Designing an antibody Fv against an IrrE N-terminal-like domain protein

The target is an IrrE N-terminal-like domain-containing protein from Bacillaceae. Its binding site combines strands and loops, which present both hydrophobic and charged side chains, with an adjoining helical surface.

Target sequence: MRFPYYTTTILEDLITQWYKRHKFTDPDDLNVYTIGSESQIFVTCRPTQASYMRVGKFQEIVLDSRLPYIHQREQFFHELCHALRHAGRQSFMPYSFYELQERDARHFTLYASLPTHMINDYNLSNPAIIDQLSHDFMIPRKVCIERLEKIKSRIVPSDKSNLINLRKEG

Starting Fv: VH: QVQLVESGGGVVQPGRSLRLSCAASGFTFSENNMHWVRQTTGKGLEWVAIIIRFKNIKYYADSVKGRLTISRDNSKNTLYLQMNSLRVEDTALYYCARTLITGSYQGQALDIWGQGTMVTVSS VL: DIQMTQSPSTLSASVGDRVTITCRASQSIIDDLAWYQQKPGKAPNLLIYKASSLHSGVPSRFSGSGSGTEFTLTISSLQPDDFATYYCQQDRDLITFGQGTRVEIK

Computed backbone of the complex, before any changes:
């Protein structure tokens, strides 16, 4: 990402810290089964509505096998938010995820599926950027659009001429 | 119609065994976590065990570990509780119950219960 | 192991009364709480799940509130059908029930 005036949210920073601790640095590292195994969460694919379930130490994310994989990946990051909310003081996950609320699940999905430290390497002014992100991250176009709109809305204008120039640079 | 029906209860002496059954109908049994819960006048409701829908994952209350075994046969839509080395304190009305599945809910609230089968352990 | 304590153990009330039952957890369960109603000779019926969500078919005079360690079931105007025993249940760490609260006719 080449927006030097973008200020990340606290949740984005927590996700980045978590991913870097596990050496997830490229889109190909965001394998749902790898993330699951690193988090002690079973990930299964069945012809049923996506869900998260826990009993004792057992945790499971079920992905809907009736949907294309790209939509299953969106489902995974949504259900992962619920898993982190229940993780509490697990040594793998930061304690601050314990306080995630249900309303945070959509924001978590955007930030975890399209993490700041990975998208920093992209030219976000490229006219094909949505297709490029959707292809590389295997995430639906609507999620990519929402992510970029959130980034644009948080650019702090320290100089309005610089902000305009950033939007026009390809 | 969604229904659970327990059977196999009875009067037995301490140290003996019983096998309880729970017949399920009216829903997709294989997609539900299933529980045994027991009830006495002295202790009220006491959770006994859960079997997760992938039949090899089970958890038990500490009071029954090593003596009671939960199992399921998805081809027969039947849940089981094998009860070994029974003690007087195992005397209770035994219910089977299923976990609620609704929307984004992820907990283990129990929306359908059977009417129970009575187990009496006495000399 | 998370202990669940209900208060009161027994409550006498009249039709039309507002009834409040409290459930306390020995450690935070966030909102992982359910409430059940049980009438004599019958199986328990689910009233409330996830602390405050009303189960399908349950009358709107029932409501749940609370989070963390303290939870409340409220019946806004007690009806004859509501004389029963009420149990809370946590599912944060396995499953445990409260000891029950019996609501009797005054």
């Amino acid at each position: 990402m080449r927006f030097p005036y973008y200020t990340t949210t606290i949740l984005e920073d927590l996700i980045t810290q978590w991913y870097k601790r596990h050496k997830f640095t490229d889109p190909d590292d965001l394998n749902v089964y790898t993330i699951g195994s690193e988090s002690q969460i079973f990930v299964t694919c069945r012809p049923t509505q996506a869900s998260y379930m826990r009993v004792g130490k057992f945790q499971e994310i079920v992905l809907d096998s009736r949907l294309p994989y790209i939509h299953q990946r969106e489902q995974f990051f949504h259900e992962l938010c619920h898993a982190l909310r229940h993780a509490g003081r697990q040594s793998f996950m930061p304690y601050s995820f314990y306080e995630l609320q249900e309303r945070d699940a959509r924001h978590f999905t955007l930030y975890a599926s399209l993490p700041t430290h990975m998208i920093n390497d992209y030219n976000l002014s490229n006219p094909a950027i949505i297709d490029q992100l959707s292809h590389d991250f295997m995430i639906p176009r609507k999620v990519c659009i929402e992510r970029l709109e959130k980034i644009k809305s948080r650019i702090v204008p320290s100089d309005k001429s610089n902000l305009i120039n950033l939007r026009k640079e390809g | 119609q969604v229904q659970l029906v327990e059977s196999g209860g009875g009067v037995v002496q301490p140290g003996r065994s019983l096998r309880l059954s729970c017949a399920a109908s009216g829903f997709t049994f294989s997609e539900n976590n299933m529980h045994w819960v027991r009830q006495t006048t002295g202790k009220g409701l006491e959770w006994v065990a859960i079997i997760i829908r992938f039949k090899n994952i089970k958890y038990y209350a500490d009071s029954v570990k090593g003596r009671l075994t939960i199992s399921r046969d998805n081809s027969k839509n039947t849940l089981y509780l094998q009860m070994n080395s029974l003690r007087v304190e195992d005397t209770a009305l035994y219910y089977c119950a299923r976990t609620l599945i609704t929307g984004s809910y992820q907990g283990q609230a129990l929306d359908i219960w059977g009417q129970g089968t009575m187990v009496t352990v006495s000399s | 192991d998370i202990q669940m304590t209900q208060s009161p153990s027994t409550l006498s009330a009249s039709v039309g009364d507002r009834v409040t039952i409290t459930c306390r957890a020995s450690q935070s369960i966030i909102d992982d709480l359910a409430w059940y109603q049980q009438k004599p000779g019958k199986a328990p019926n689910l009233l409330i799940y996830k602390a405050s969500s009303l189960h399908s078919g349950v009358p709107s005079r029932f409501s749940g509130s609370g989070s963390g360690t303290e939870f409340t079931l409220t019946i806004s105007s007690l009806q004859p059908d509501d004389f029963a025993t009420y149990y809370c249940q946590q599912d944060r760490d396995l499953i445990t029930f409260g000891q029950g609260t019996r609501v009797e006719i005054k």

All structures and outcomes here are predictions, with no measured affinities behind them. Numbering runs sequentially along each chain and follows no antibody scheme.

The starting heavy-chain CDR-H2 rests on target Met53, Val55 and Phe58, flanked by salt bridges to target Arg46 and Glu60. The light-chain CDR-L3 reaches target Arg54 and His86.

Variant 1. For predicted binding, asparagine in place of light-chain Ile30 is inconsequential. This CDR-L1 isoleucine only grazes target Arg85, so it may have little to lose. The variant cannot be placed reliably on the target, leaving the asparagine's contacts unknown, and the starting design stays.

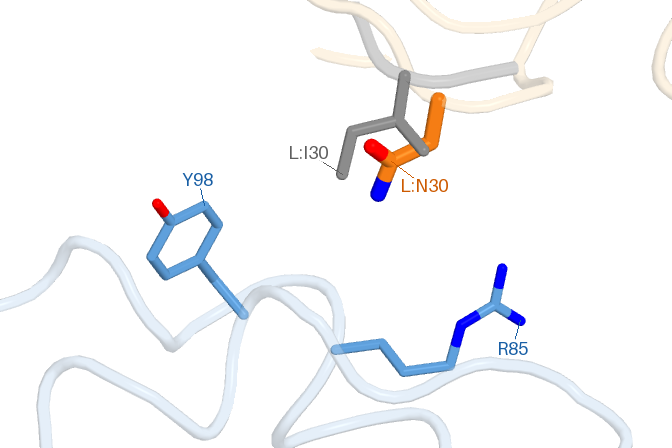
Asparagine in place of light-chain Ile30 near target Arg85 and Tyr98, with the old side chain gray, the new one orange and target residues blue. Here and below, any dashes link polar atoms that lie close in one sampled model; the discussion ignores those that don't recur across predictions.

Variant 2. With glycine in place of light-chain Ser28 and threonine in place of light-chain Asp32, the modelled complex seems just as tightly bound. Position 28 makes no steady contact either way. Asp32's faint touch on target Arg54 and His86 disappears, as does a hydrogen bond from light-chain Arg92 to target His86, apparently at little cost. Neither mutation is kept.

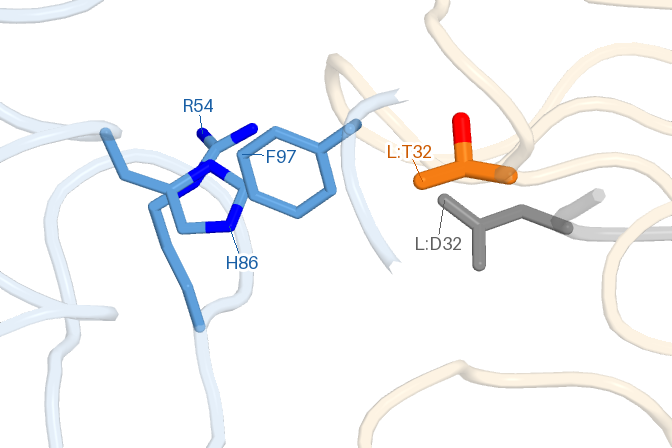
Threonine in place of light-chain Asp32, with target Arg54, His86 and Phe97.

Variant 3. Putting aspartate in place of heavy-chain Glu31 and phenylalanine in place of heavy-chain Arg53 loosens the predicted grip. The original residues form salt bridges with target Arg46 and Glu60, respectively. Aspartate has a shorter reach and phenylalanine has no charge, so either bridge could suffer, but the pose is too uncertain to tell. Both mutations are dropped.

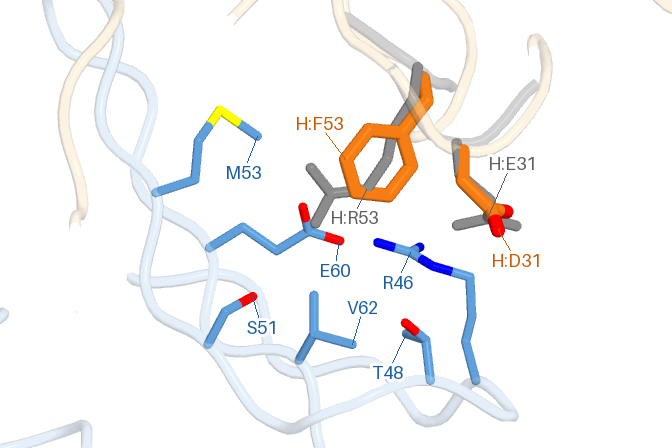
Aspartate in place of heavy-chain Glu31 and phenylalanine in place of heavy-chain Arg53, with target Arg46, Met53 and Glu60.

Variant 4. The variant with phenylalanine in place of heavy-chain Lys55 looks, in the model, like a far better binder. The CDR-H2 lysine has no lasting partner, whereas the ring packs against target Phe42, which heavy-chain Ile57 now also meets. Covering this aromatic surface probably outweighs the lost packing of heavy-chain Ile52 on target Met53 and light-chain Arg92 on target His86. This becomes the best design so far.

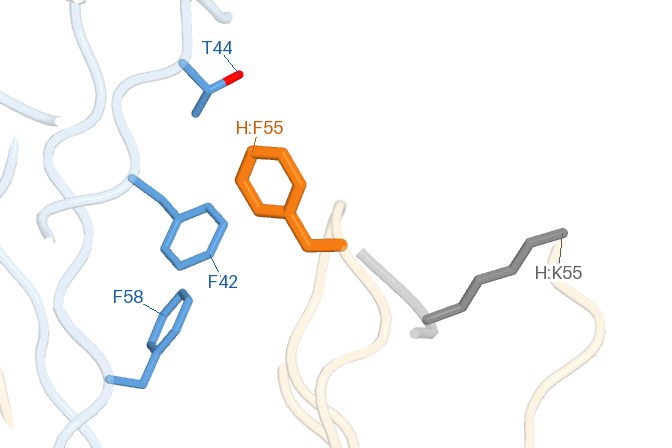
Phenylalanine in place of heavy-chain Lys55, with the old binder laid onto the new pose beside target Phe42, Thr44 and Phe58.

Variant 5. With valine in place of heavy-chain Ile52 and arginine in place of light-chain Leu94, binding is expected to go down. The smaller valine still meets target Val55 and Phe58, but arginine gives up leucine's light touch on target Val55 and Gly56. Heavy-chain Phe55 gains packing, while heavy-chain Glu31 loses its bridge to target Arg46 and heavy-chain Ile57 leaves target Phe42. Neither mutation can be blamed alone, and both are discarded.

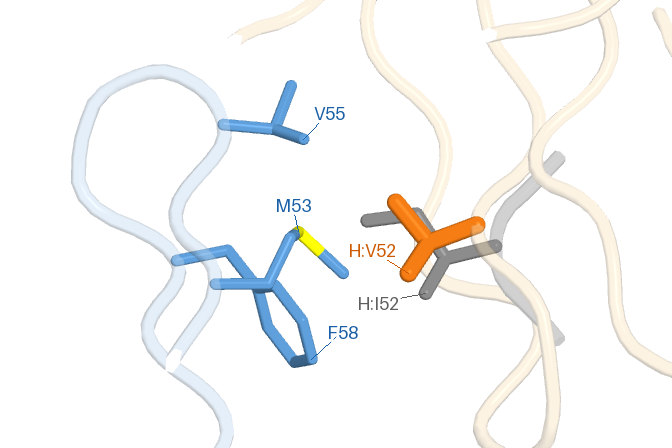
Valine in place of heavy-chain Ile52, with target Met53, Val55 and Phe58.

Variant 6. Arginine in place of heavy-chain Tyr105, together with glutamate in place of light-chain Arg92, benefits predicted binding. Glutamate turns a like-charge encounter with target Arg54 into a salt bridge, keeping the backbone hydrogen bond but losing the bond to target His86. Unlike the tyrosine, heavy-chain Arg105 packs on target His82, though near the positive target Arg85.

The pose also shifts: heavy-chain Ser104 gains a backbone bond to target Ala50, while light-chain Asp32 loses a salt bridge to target Arg54. The charge reversal is a plausible cause of the gain, but it is not tested alone. Both mutations are carried forward.

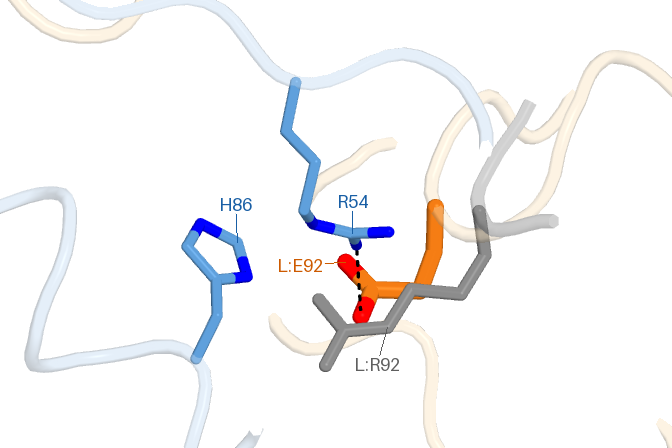
Glutamate in place of light-chain Arg92, with target Arg54 and His86.

Variant 7. With arginine in place of heavy-chain Phe54, the modelled complex seems more tightly bound. The long side chain packs on target Arg46, as the ring does, and adds a salt bridge to target Glu60. Neighboring heavy-chain Arg53 gains packing on target Met53. These additions apparently outweigh repulsion from target Arg46, and this becomes the best design so far.

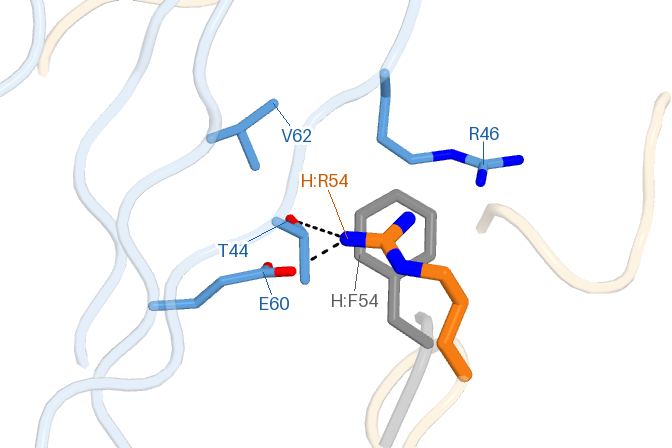
Arginine in place of heavy-chain Phe54, with target Thr44, Arg46, Glu60 and Val62.

Variant 8. Grafting proline in place of heavy-chain Phe55 loosens the computed grip. The phenylalanine by now packs on target Phe42, Phe58 and Glu60, and proline holds none of them. Heavy-chain Arg54 moves against the two target rings, but other packing on target Met53 and Val55 is lost. The missing aromatic side chain is the likely cause, and Phe55 stays.

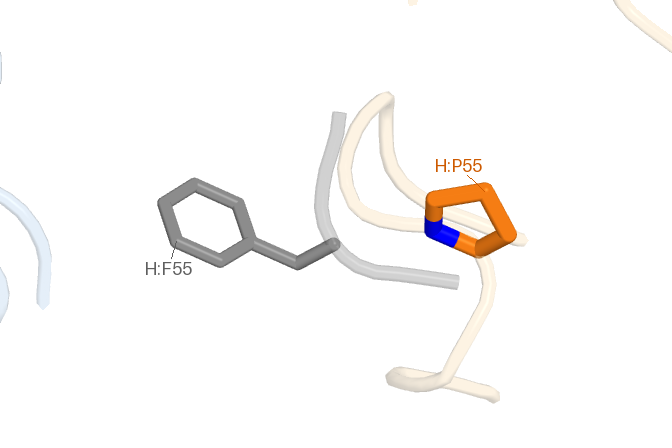
Proline in place of heavy-chain Phe55, with the old binder laid onto the new pose and no target residue near enough to draw.

Variant 9. The variant with asparagine in place of heavy-chain Ile52 is predicted to be a far worse binder. Isoleucine sits against target Val55 and Phe58, a nonpolar patch where an amide would probably lack hydrogen-bond partners. No dependable pose emerges to confirm this, and the mutation is dropped.

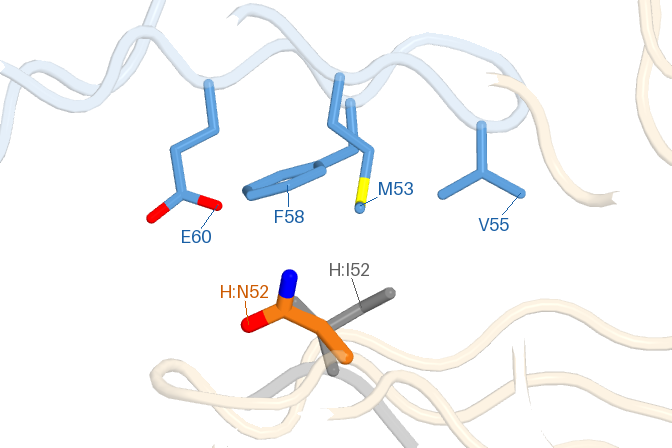
Asparagine in place of heavy-chain Ile52, with target Met53, Val55, Phe58 and Glu60.

Variant 10. If alanine goes in place of heavy-chain Phe55, predicted binding goes down. A methyl group keeps none of the ring's contacts, and heavy-chain Asn33 and Arg53 come away from target Met53. Since alanine lacks proline's backbone constraints, the two results together point to the lost ring. Phe55 is retained.

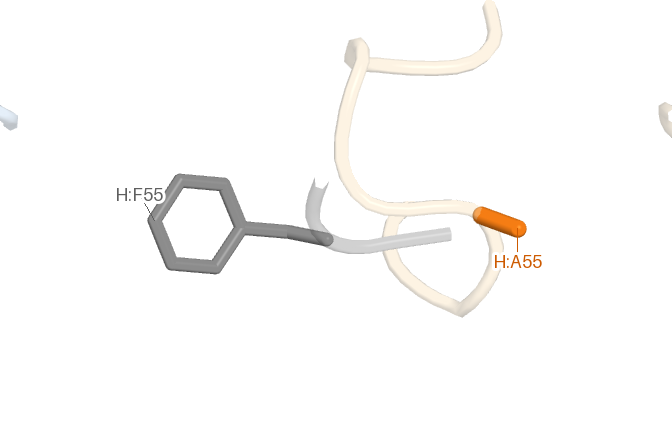
Alanine in place of heavy-chain Phe55, with the old binder laid onto the new pose and no target residue within drawing range.

Variant 11. For modelled binding, leucine in place of heavy-chain Asn33 is harmful. Both residues pack on target Met53 from CDR-H1. With leucine, however, heavy-chain Arg53 leaves that methionine for the like-charged target Arg46, and heavy-chain Arg54 loses its bridge to target Glu60. The bulkier side chain seems to unsettle its neighbors, so Asn33 stays.

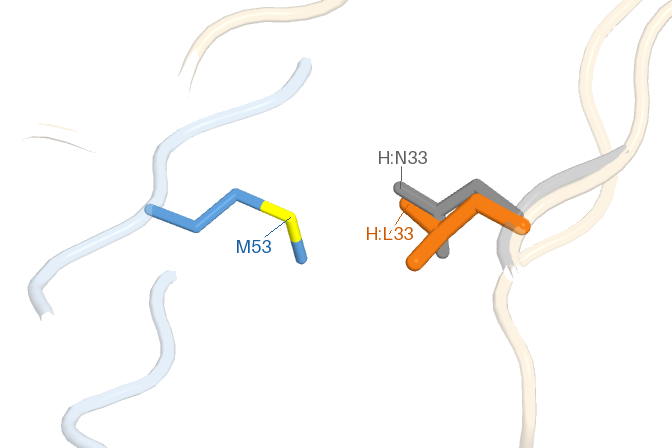
Leucine in place of heavy-chain Asn33, with target Met53.

Variant 12. With lysine in place of heavy-chain Ile52, the complex is predicted to be far more loosely bound. The model again finds no convincing placement. Burying a charge against target Val55 and Phe58 would be costly, and the asparagine result likewise suggests that this position needs a hydrophobic side chain. Ile52 is kept.

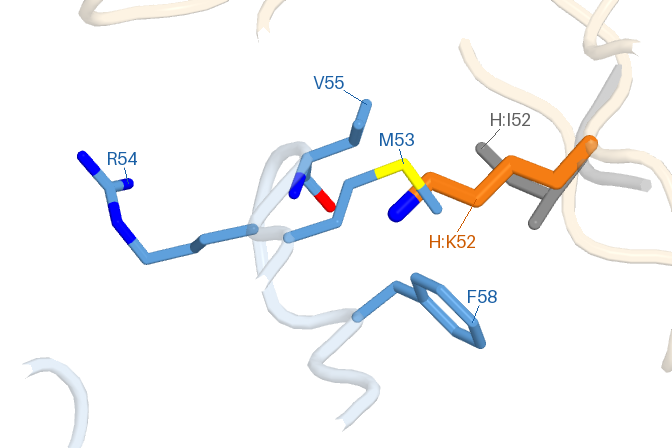
Lysine in place of heavy-chain Ile52, with the variant laid onto the earlier pose beside target Met53, Arg54, Val55 and Phe58.

Variant 13. Introducing alanine in place of heavy-chain Gly103 leaves the predicted grip unchanged. This CDR-H3 glycine skims target Gln49, Ala50 and Ser51, and alanine packs on Gln49. There is room for a methyl group, but so small a contact seems to add little, and it is not adopted.

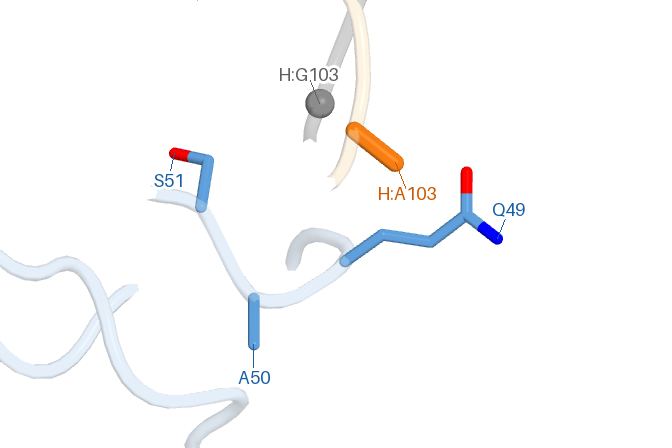
Alanine in place of heavy-chain Gly103, with target Gln49, Ala50 and Ser51.

Variant 14. The variant with glycine in place of heavy-chain Ser104 looks like neither a better nor a worse binder in the model. Both residues bond backbone to backbone with target Ala50 and Tyr52, which probably makes the side chain dispensable. Heavy-chain Tyr59 loses a hydrogen bond to the target Lys57 backbone without evident cost. Ser104 remains.

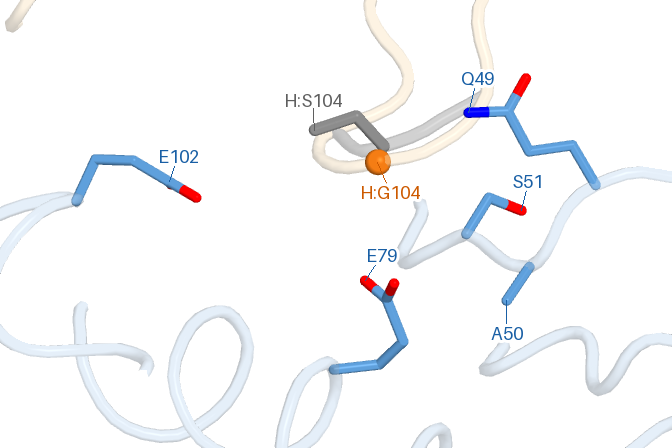
Glycine in place of heavy-chain Ser104, with target Gln49, Ala50, Ser51 and Glu79.

Variant 15. With tyrosine in place of heavy-chain Asn32 and methionine in place of light-chain Ile30, binding is expected to stay flat. Heavy-chain position 32 engages the target in neither form. Methionine adds packing on target His86 where isoleucine has none, while heavy-chain Arg53 loses target Met53. These changes may cancel or may both be minor, and neither mutation is kept.

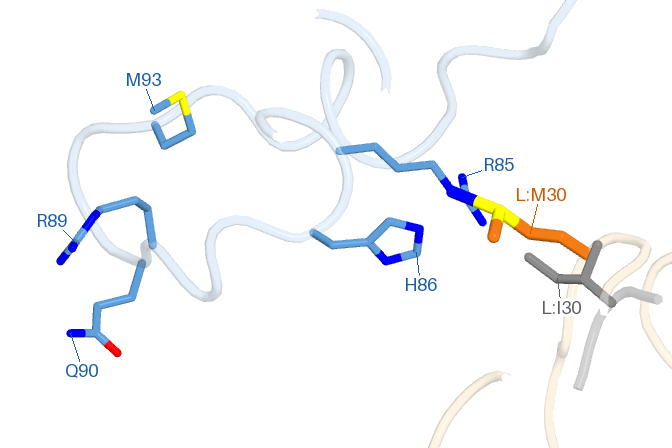
Methionine in place of light-chain Ile30, with target Arg85, His86 and Arg89.

Variant 16. For computed binding, alanine in place of light-chain Asp32 makes no real difference. In the current pose neither residue has a stable contact with the target, so the charge appears to be unneeded. The best design so far stands.

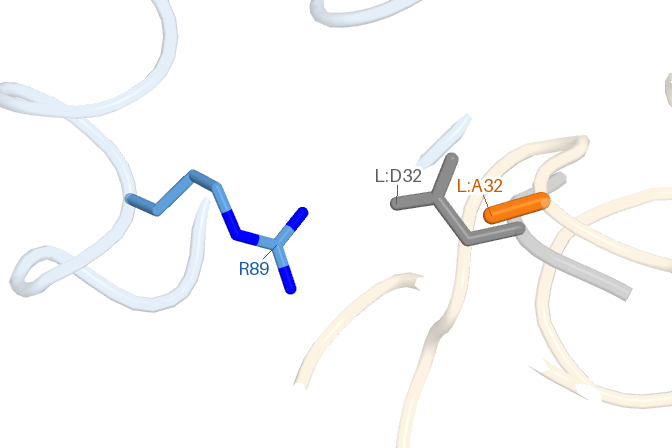
Alanine in place of light-chain Asp32, with target Arg89.

Variant 17. With histidine in place of heavy-chain Tyr59, the modelled complex seems just as tightly bound. Tyrosine hydrogen-bonds to the backbone of target Val55, Lys57 and Phe58 and packs on Val55, Gly56 and Phe58. Histidine keeps only the Val55 packing. The contacts do not explain why this costs so little, and Tyr59 stays.

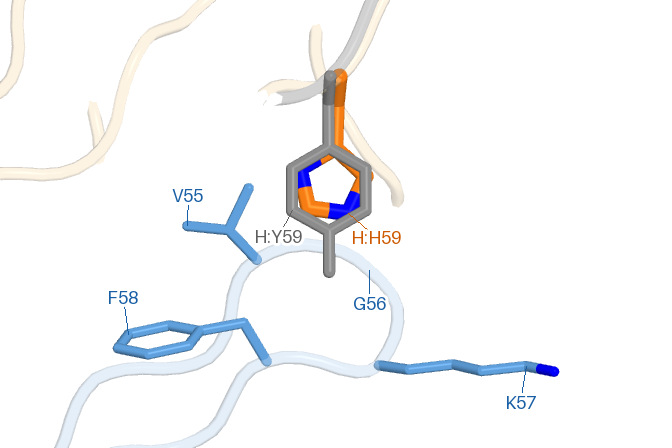
Histidine in place of heavy-chain Tyr59, with target Val55, Gly56, Lys57 and Phe58.

The best design overall is variant 7, which carries heavy-chain Arg54, Phe55 and Arg105 and light-chain Glu92. It is predicted to bind far better than the starting Fv, with moderate confidence in the modelled interface.

Final Fv: VH: QVQLVESGGGVVQPGRSLRLSCAASGFTFSENNMHWVRQTTGKGLEWVAIIIRRFNIKYYADSVKGRLTISRDNSKNTLYLQMNSLRVEDTALYYCARTLITGSRQGQALDIWGQGTMVTVSS VL: DIQMTQSPSTLSASVGDRVTITCRASQSIIDDLAWYQQKPGKAPNLLIYKASSLHSGVPSRFSGSGSGTEFTLTISSLQPDDFATYYCQQDEDLITFGQGTRVEIK

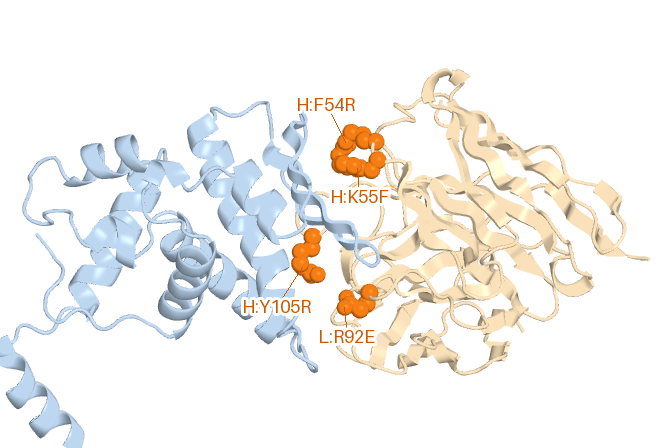
The final complex, with the target pale blue, the binder pale orange and the side chains that differ from the start as orange spheres.

The predictions favor a hydrophobic center supplied by CDR-H2: an aromatic ring at heavy-chain 55 against target Phe42 and Phe58, and isoleucine at heavy-chain 52 against target Val55 and Phe58. Heavy-chain Ile50, Ile57 and Tyr59 surround this patch, though histidine can replace the tyrosine.

Around that center, they favor complementary charges. Arginines at heavy-chain 53 and 54 pair with target Glu60, heavy-chain Glu31 with target Arg46, and light-chain Glu92 with target Arg54 and Arg89. Of these, only heavy-chain Arg54 is tested alone. CDR-H3 adds backbone bonds to target Ala50 and Tyr52 and packing on target His82, and tolerates small side-chain swaps at heavy-chain 103 and 104.

The models argue against polar or charged residues at heavy-chain 52, small residues at heavy-chain 55 and leucine at heavy-chain 33. The mutations tried in CDR-L1 offer no predicted gain.